The binder covers a patch of an ArsR/SmtB family metalloregulator, a transcription factor, where helices lie beside strands joined by a short loop. The helices expose valine, proline and methionine among polar residues, while the strands and loop display arginines, tyrosines and an isoleucine.

Target sequence: MKSVPFEVPKNQELDRVVTFFKAFGDRTRYLIVTILAHGPLTVNELADRLGTSQPAMSHQLMILRQAGIVAGKRDGRYIYYQLTDDHVLTILRQVQAHTTQG

Starting design, a 76-residue minibinder with three helices: DEEEEAELKDAVWNLYNLAMEIAMDENGGFDGDELSDENKAMIIAALEEAVEEVAEEYSPKLIRKAVKLILKFLRQ

A model of the two together, with the target as the first chain:
């Protein structure tokens, strides 16, 4: 698809794109996304796996949720977080391929 | 004791996390990536609904303790 034309995005579209990449451009949030690629998890489970506090994890999830990368669904006393769609996984794979393979 | 502390921590952070989600849903998300005073106020306003959602999951005494700690956390 080398000949696909590109249009310069308008300001609001650009803001959304930047917000998405800023949410990814963090060590902890990148790891959260990779973990959630394997299925839904609660805040406590994510905090335990990454060795961080629950309020710190809630803050990271707030940022990811605001960027549209994750969504939460309540089940009883817990909220389970998951990736919103497969586009996040595709981006993750391309970034990994670029950064490790050159 | 350890079991009671663990149940309180569970109630605190599950309730806080639920209040945050309710606040974000009702307000169309938050502005920025920081817990601004405005975002904190939205979470506080959502606490009553969050309590109602989990009323059968925790004792009323535990919920009162959890809410007190959440408010302390948000107002620092």
């Amino acid at each position: 698809m080398k000949s696909v034309p590109f249009e310069v995005p308008k300001n609001q579209e650009l803001d959304r794109v930047v917000t998405f990449f800023k949410a990814f451009g963090d060590r902890t949030r990148y790891l959260i996304v990779t973990i959630l690629a394997h299925g839904p998890l609660t805040v406590n489970e994510l905090a335990d796996r990454l060795g961080t506090s629950q309020p710190a994890m809630s803050h990271q999830l707030m940022i990811l949720r605001q960027a549209g990368i994750v969504a939460g669904k309540r089940d009883g006393r817990y909220i389970y977080y998951q990736l919103t769609d497969d586009h996040v996984l595709t981006i993750l794979r391309q970034v990994q391929a670029h950064t490790t393979q050159g | 004791d350890e079991e009671e502390e663990a149940e309180l921590k569970d109630a605190v952070w599950n309730l806080y996390n639920l209040a945050m989600e309710i606040a974000m849903d009702e307000n169309g998300g938050f502005d920025g990536d920081e817990l601004s005073d405005e975002n904190k106020a939205m979470i506080i306003a959502a606490l009553e609904e969050a309590v109602e959602e989990v009323a059968e999951e925790y004792s009323p005494k535990l919920i009162r303790k959890a809410v007190k700690l959440i408010l302390k956390f948000l107002r620092q």

Binder helix 1 lies across the patch, meeting target P55, S58, M62 and R65 on the helical side and R74, R77, Y78, I79 and Y81 on the other. The binder loop that follows reaches target H59 and Q66, helix 2 meets target R74 and R77, and helix 3 touches target P55.

Nothing here is measured: every structure and outcome is predicted. Each round swaps binder residues in the running best, initially the starting design, and only swaps that improve on it carry forward.

## Round 1: N17I and L18E

Checked in silico, N17I with L18E looks like a large downgrade. In helix 1, N17 touches target V43 and hydrogen-bonds to target S58, while L18 rests against target R74 and I79. Isoleucine cannot make that side-chain bond, and glutamate brings charge to a partly greasy site. Either could hurt, but the variant cannot be placed reliably on the target.

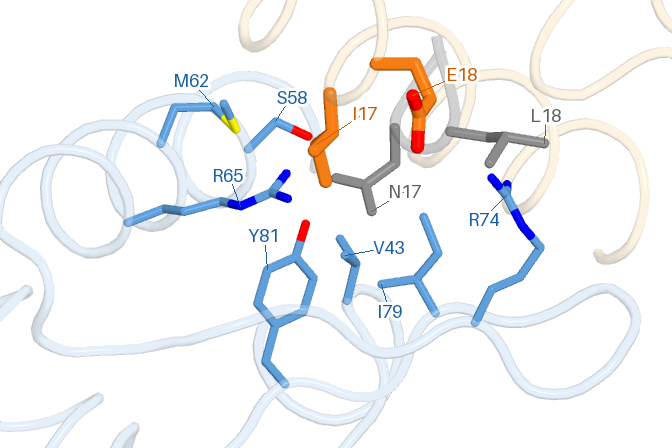
N17I and L18E near target V43, S58, R74 and I79, with old side chains gray, new ones orange and target residues blue. Throughout, dashed lines are the polar contacts of just the one model drawn; the text follows the consensus of the predictions, so the two can differ.

## Round 2: D10E and D25E

D10E and D25E may leave predicted binding about as potent as that of the running best. Both helix 1 acids grow by a carbon. Position 10 trades a salt bridge with target R77 for a hydrogen bond and packing with target Y78, and position 25 now only grazes its former salt-bridge partner, target R65. Gains and losses plausibly cancel, and neither swap is kept.

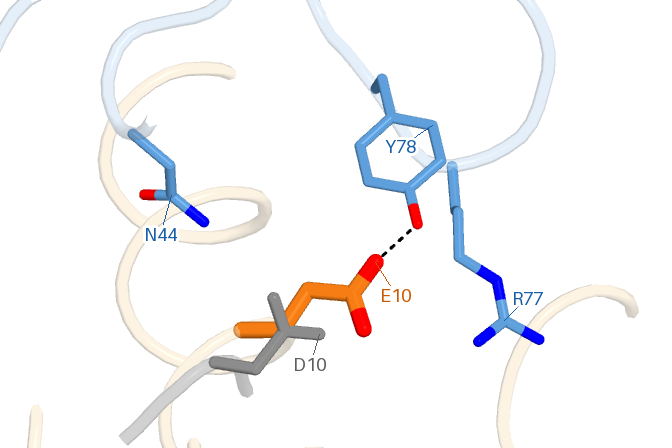
D10E with target N44, R77 and Y78.

## Round 3: D33S, E57Q and F73V

Next to the running best, the D33S, E57Q and F73V variant is predicted to bind far worse. Originally, loop residue D33 meets target H59 and I63, E57 in helix 2 lies against target G76 and R77, and F73 in helix 3 covers target P55. The swaps remove negative charge and an aromatic ring, but without a dependable model of the complex the cause stays open.

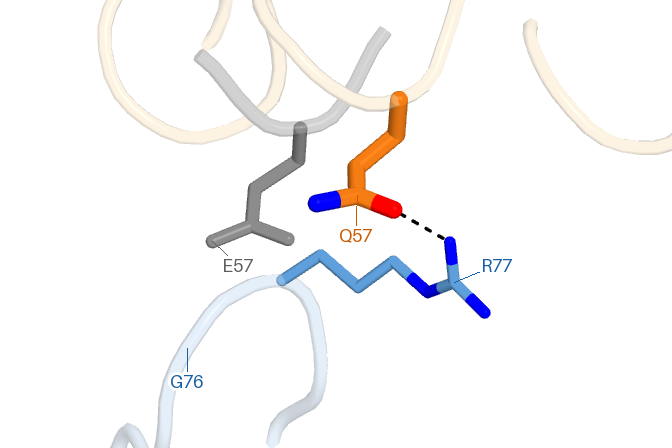
E57Q beside target G76 and R77.

## Round 4: D10E, D25P and E57A

In simulations, the D10E, D25P and E57A variant is predicted to bind far less favorably than the running best. Its placement is uncertain. D10E is tolerated in round 2, so suspicion falls on the others: proline removes the acid facing target R65 and may distort helix 1, while alanine offers little surface to target G76 and R77.

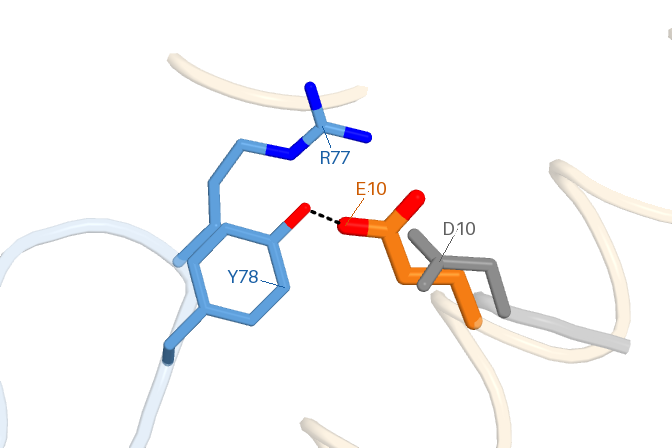
D10E with target R77 and Y78.

## Round 5: N14A and M20K

N14A with M20K looks like a steep downgrade in silico. In helix 1, N14 leans on target Y78 and M20 on target M62. Alanine shortens the first side chain, and lysine sets a charge against a nonpolar partner. Both are plausible costs, though no trustworthy complex emerges to show them.

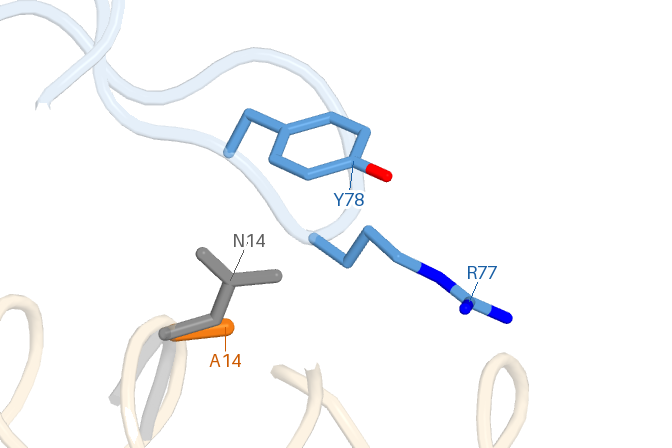
N14A laid onto the earlier design's pose, near target R77 and Y78.

## Round 6: M20T and E57M

M20T and E57M may render the binder far less potent than the running best, by prediction. The short, branched T20 scarcely reaches target M62. M57 still lies against target G76 and R77 but loses the backbone hydrogen bond to R77. The interface thus seems to loosen on both sides of the patch.

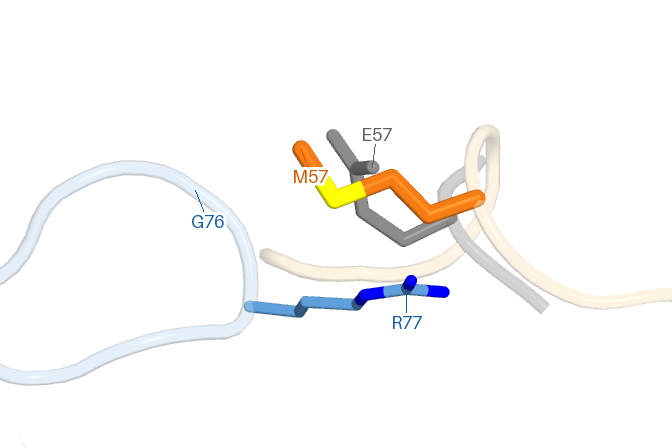
E57M beside target G76 and R77.

## Round 7: N17R and F30Q

The N17R and F30Q variant is modelled to bind far worse than the running best. No clear binding arrangement appears. Arginine may be too long for the site N17 occupies by target V43 and S58, and glutamine removes the ring that loop residue F30 lays against target M62.

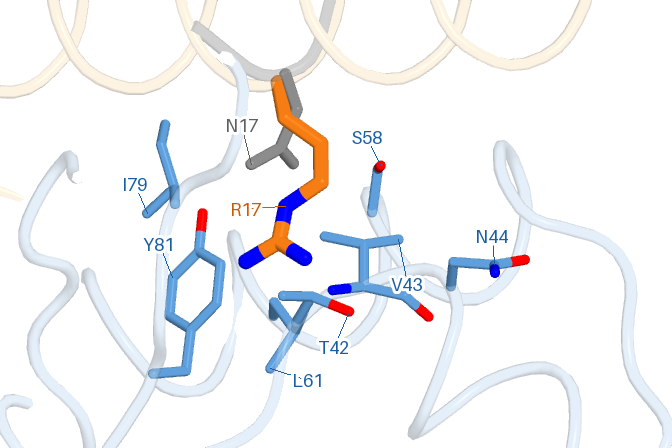
N17R laid onto the earlier design's pose, among target V43, S58, I79 and Y81.

## Round 8: N17D and L18E

In simulations, the N17D and L18E variant is computed to bind less favorably than the running best. D17 keeps the hydrogen bond to target S58 but loses touch with target V43. E18 forms a salt bridge with target R74 in place of leucine's packing against R74 and I79, and binder D10 gains a hydrogen bond to target Y78. The new polar links apparently do not repay the lost packing.

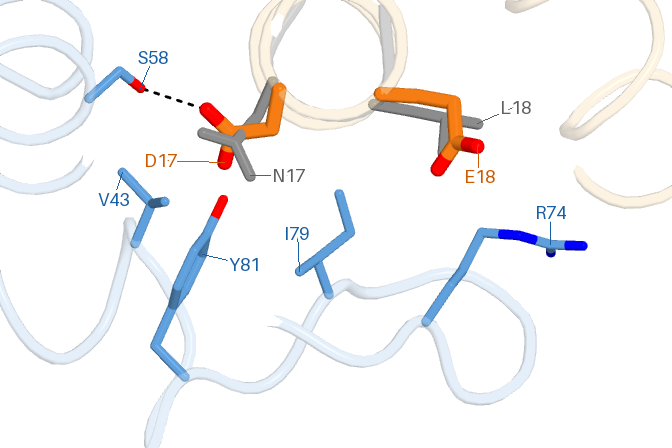
N17D and L18E with target V43, S58, R74 and I79.

## Round 9: L18E and M20N

Checked in silico, L18E with M20N looks like a downgrade. N20 still touches target M62. E18 again pairs with target R74 and leaves target I79, while binder E53 loses its salt bridge and backbone hydrogen bond to R74. The acids may be competing for the same arginine, and fresh contacts from binder D10 and Y16 do not rescue the design.

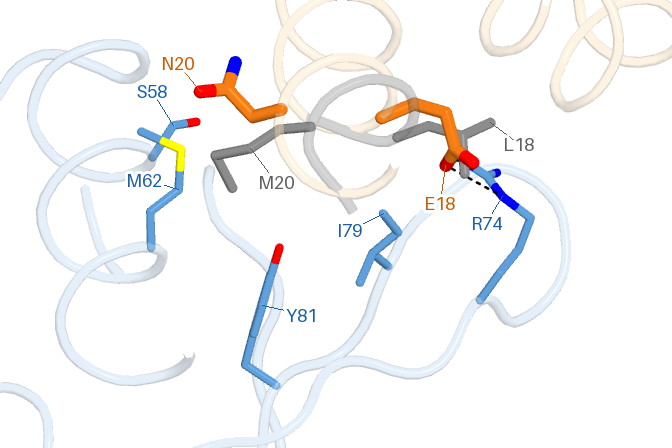
L18E and M20N with target M62, R74 and I79.

## Round 10: M20L and E57D

M20L and E57D may leave the binder about equal to the running best in predicted potency. L20 preserves the nonpolar contact with target M62. D57 stays against target R77, though without the backbone hydrogen bond or the contact with target G76. Keeping each side chain's character may be what limits the cost. Neither swap carries forward.

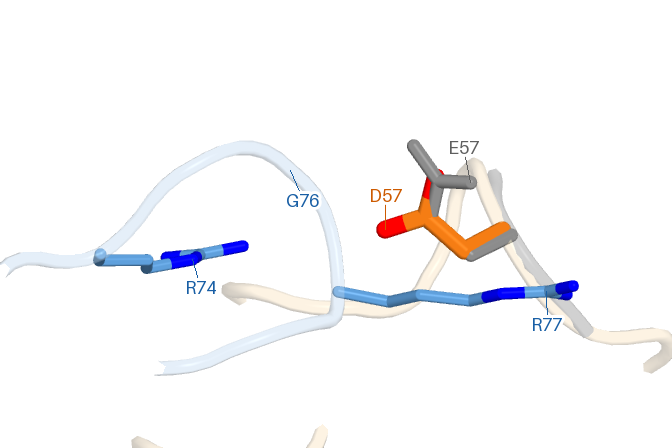
E57D near target R74, G76 and R77.

## Round 11: M24E and Y58D

Next to the running best, the M24E and Y58D variant is expected to bind far worse. M24, late in helix 1, nestles among target M62, R65 and Q66, and binder loop residue Y58 leans on target R77. Acids might seem suited to these arginines, yet the variant finds no convincing placement. Arginine also has a hydrocarbon stem and a flat face, and covering these may matter more here.

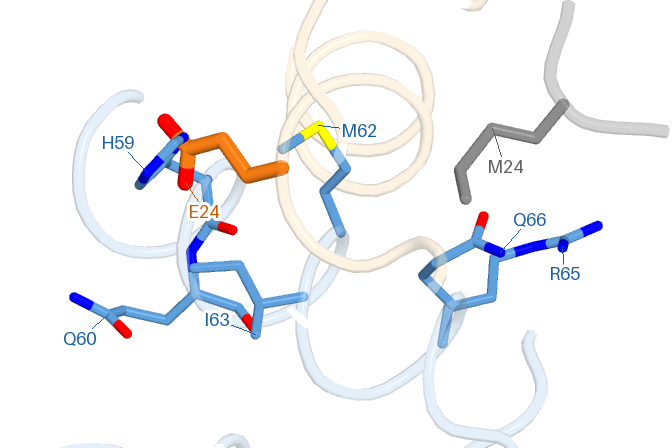
M24E laid onto the earlier design's pose, near target M62, R65 and Q66.

## Round 12: M24L and E53L

In simulations, the M24L and E53L variant is predicted to bind more favorably than the running best. L24 keeps methionine's contacts with target M62, R65 and Q66, while L53 in helix 2 gives up its bonds to target R74 and merely brushes it. Binder M20 now reaches target S58, and binder G32 gains a backbone hydrogen bond to target Q66. The less flexible leucine at 24 may seat this region better, although the swaps are not tested separately. Both carry forward.

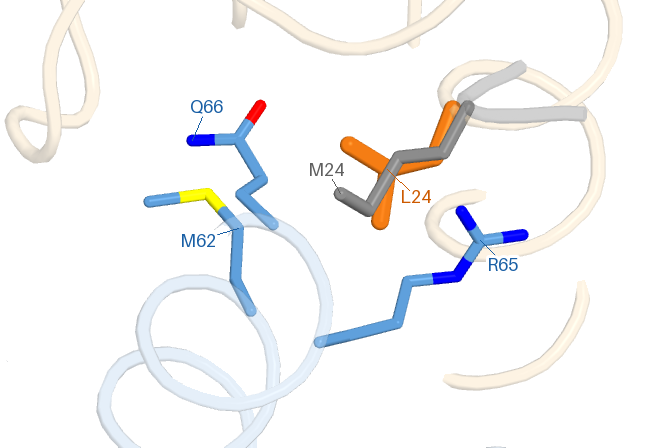
M24L among target M62, R65 and Q66.

## Round 13: N17E, D25F and F30W

Checked in silico, N17E, D25F and F30W look like a major downgrade. N17, here hydrogen-bonded to target S58 and Y81, becomes longer and charged. Position 25 loses the acid that pairs with target R65, and position 30 brings a larger ring toward target M62. The modelled complex is too uncertain to apportion blame.

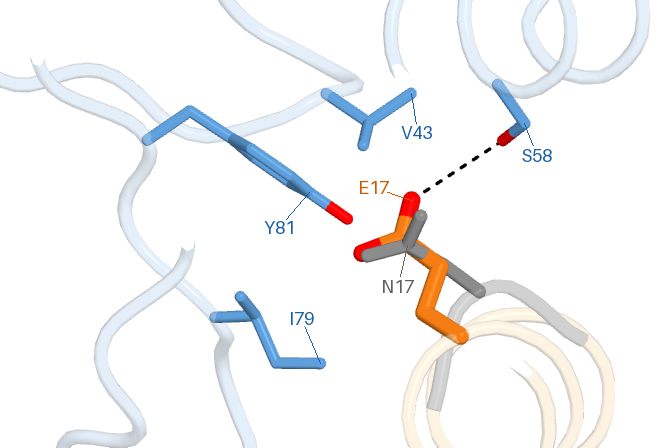
N17E with target V43, S58, I79 and Y81.

## Round 14: D33T and E57D

D33T and E57D may make predicted binding far less potent than that of the running best. D33 has a backbone hydrogen bond to target H59, and E57 now has a salt bridge with target R77; the variant's contacts are unresolved. Since E57D is tolerated in round 10, D33T is the likelier cause, perhaps through loop shape, though the surrounding sequence has since changed.

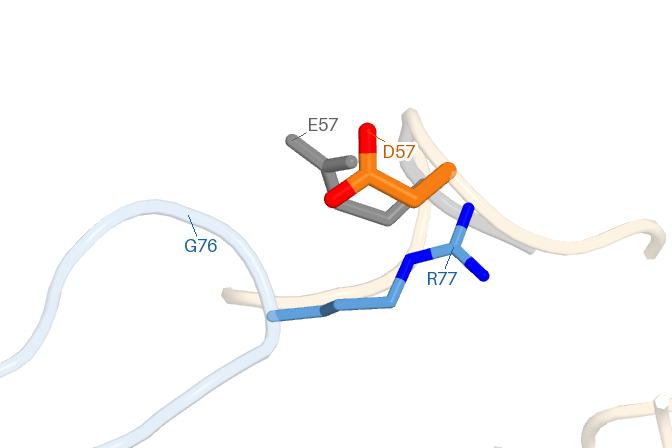
E57D laid onto the earlier design's pose, beside target G76 and R77.

## Round 15: L18I and L71K

Next to the running best, the L18I and L71K variant is predicted to bind better. I18 retains target R74 and I79 and adds target R77. Binder N14 also reaches R77, and binder L35 meets target M62. Isoleucine's branching may fit the strands more closely. Position 71 in helix 3 has no lasting target contact before or after, but could help indirectly. Both swaps are kept.

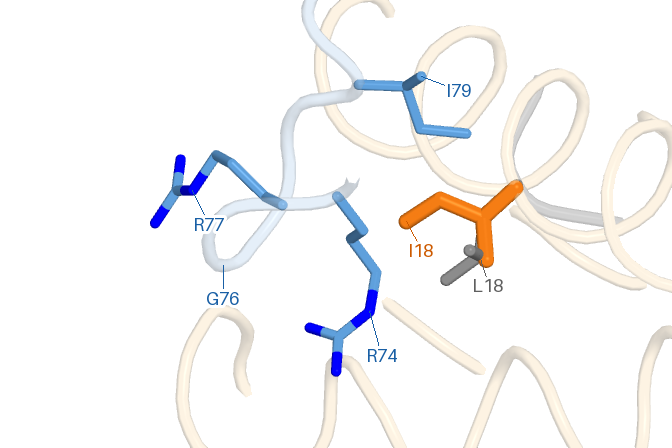
L18I with target R74, G76, R77 and I79.

## Round 16: E7Q and N17L

In simulations, the E7Q and N17L variant is predicted to bind far less favorably than the running best. Position 7, early in helix 1, holds no stable contact in either model. L17 touches target V43, S58, I79 and Y81 but loses the hydrogen bond to Y81, while binder E57 loses target G76 and its backbone bond to target R77. Extra nonpolar contact seems a poor substitute for asparagine's hydrogen bonding, though the charge lost at 7 could also matter.

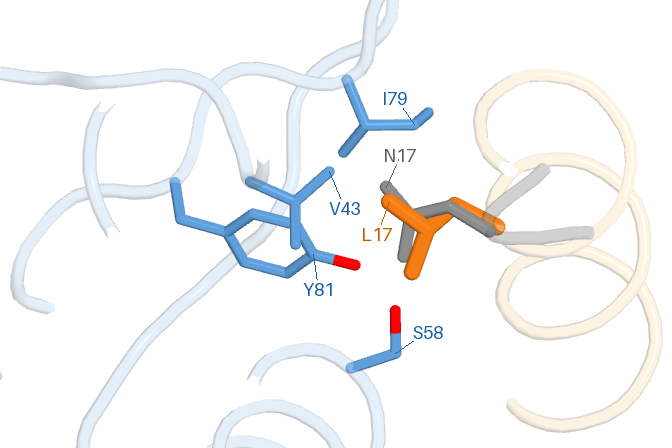
N17L among target V43, S58, I79 and Y81.

## Round 17: N14H and Y58F

N14H with Y58F looks like a large downgrade in silico. H14 keeps target Y78 and gains a hydrogen bond to target N44, but lets go of target R77. Binder F58 rests on R77 just as tyrosine does, minus the hydroxyl. These modest changes do not explain so large a drop.

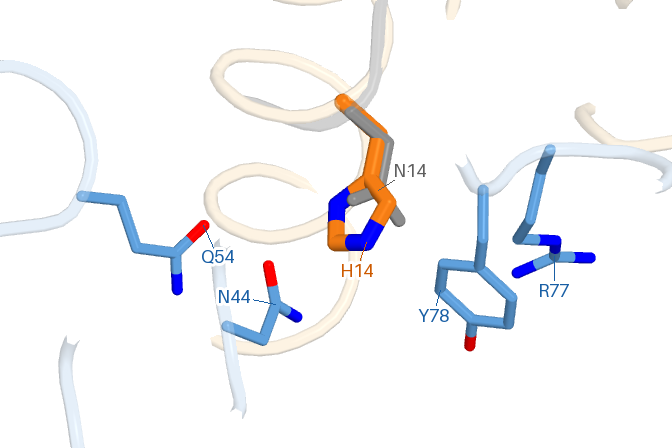
N14H with target N44, Q54, R77 and Y78.

## Round 18: L24V, I44A and F73Y

L24V, I44A and F73Y may render the binder more potent than the running best, by prediction. The smaller V24 keeps target M62 and Q66 but releases target R65, Y73 stays on target P55, and position 44 in helix 2 remains off the interface. Binder Y16 gains target P55, M20 gains target H59, and E21 adds a backbone hydrogen bond to target R65, while binder loop residues G32, D33 and L35 shed contacts. Helix 1 may be settling closer at the loop's expense. No single swap can be credited, and all three carry forward.

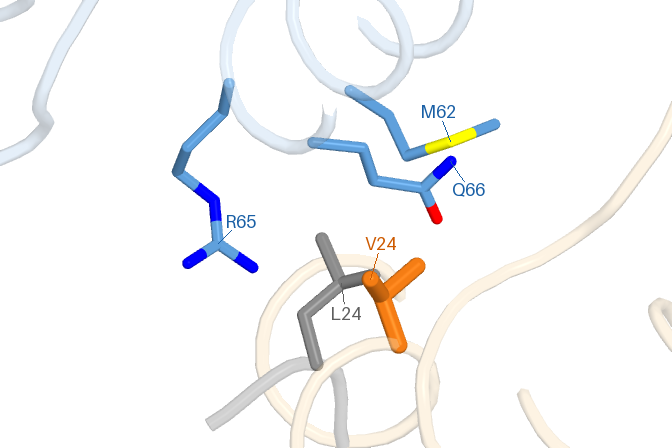
L24V near target M62, R65 and Q66.

## Round 19: V24Q, D33H and L53I

Next to the running best, the V24Q, D33H and L53I variant is computed to bind far worse. Q24 leaves target M62 and Q66 for R65, H33 gains a backbone hydrogen bond to target H59, and I53 touches target R74 without leucine's backbone bond. The binder shifts, parting Y16 from target P55 and S58 and breaking the bond between N17 and target Y81. Losing a nonpolar anchor at 24 may contribute. These swaps are dropped.

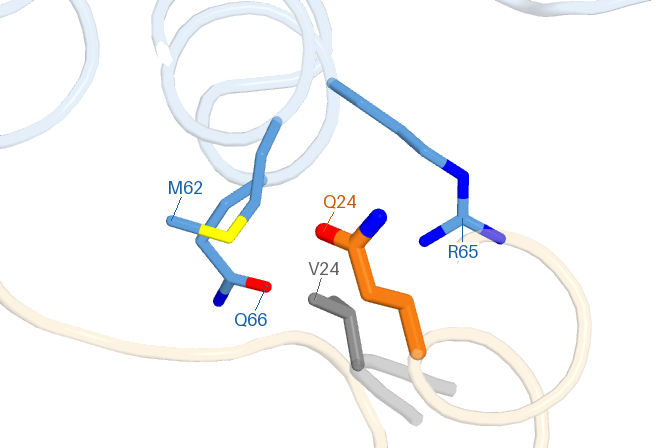
V24Q near target M62, R65 and Q66.

## What this target wants

The overall best is the round 18 design, carrying L18I, M24V, I44A, E53L, L71K and F73Y. It is predicted to bind far better than the start, and its interface is modelled with confidence.

Final sequence: DEEEEAELKDAVWNLYNIAMEIAVDENGGFDGDELSDENKAMIAAALEEAVELVAEEYSPKLIRKAVKLIKKYLRQ

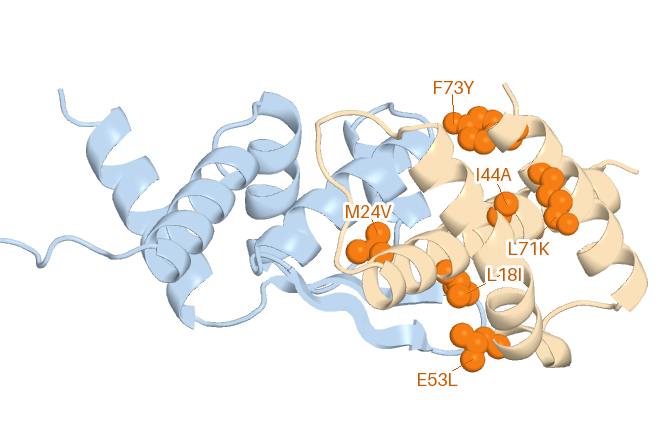
The final complex, with the target pale blue, the binder pale orange and side chains that differ from the start as orange spheres.

The predictions favor an interface carried by binder helix 1. At its center, N17 hydrogen-bonds to target S58 and Y81, and every variant replacing it fares worse. Around it they favor nonpolar side chains: isoleucine at 18 against target R74, R77 and I79, and methionine or leucine at 20, valine or leucine at 24 and phenylalanine at 30 around target M62. Binder W13, Y16 and Y73 surround target P55 with rings, although 13 and 16 are never varied.

Acids suit particular sites: in the final model, binder E21 and D25 pair with target R65, and E7, D10 and E57 with target R77, which binder N14 and Y58 also touch. Target R74 appears well served by nonpolar contact from positions 18 and 53.

Because the swaps come in groups, each preference is an inference. The predictions discourage replacing N17, putting charged or polar residues at 18, 20 or 24, removing the acid at 25 or 57, and disturbing N14, F30, D33 or Y58. Above all, they argue against trading existing packing for a possible salt bridge just because an arginine is near.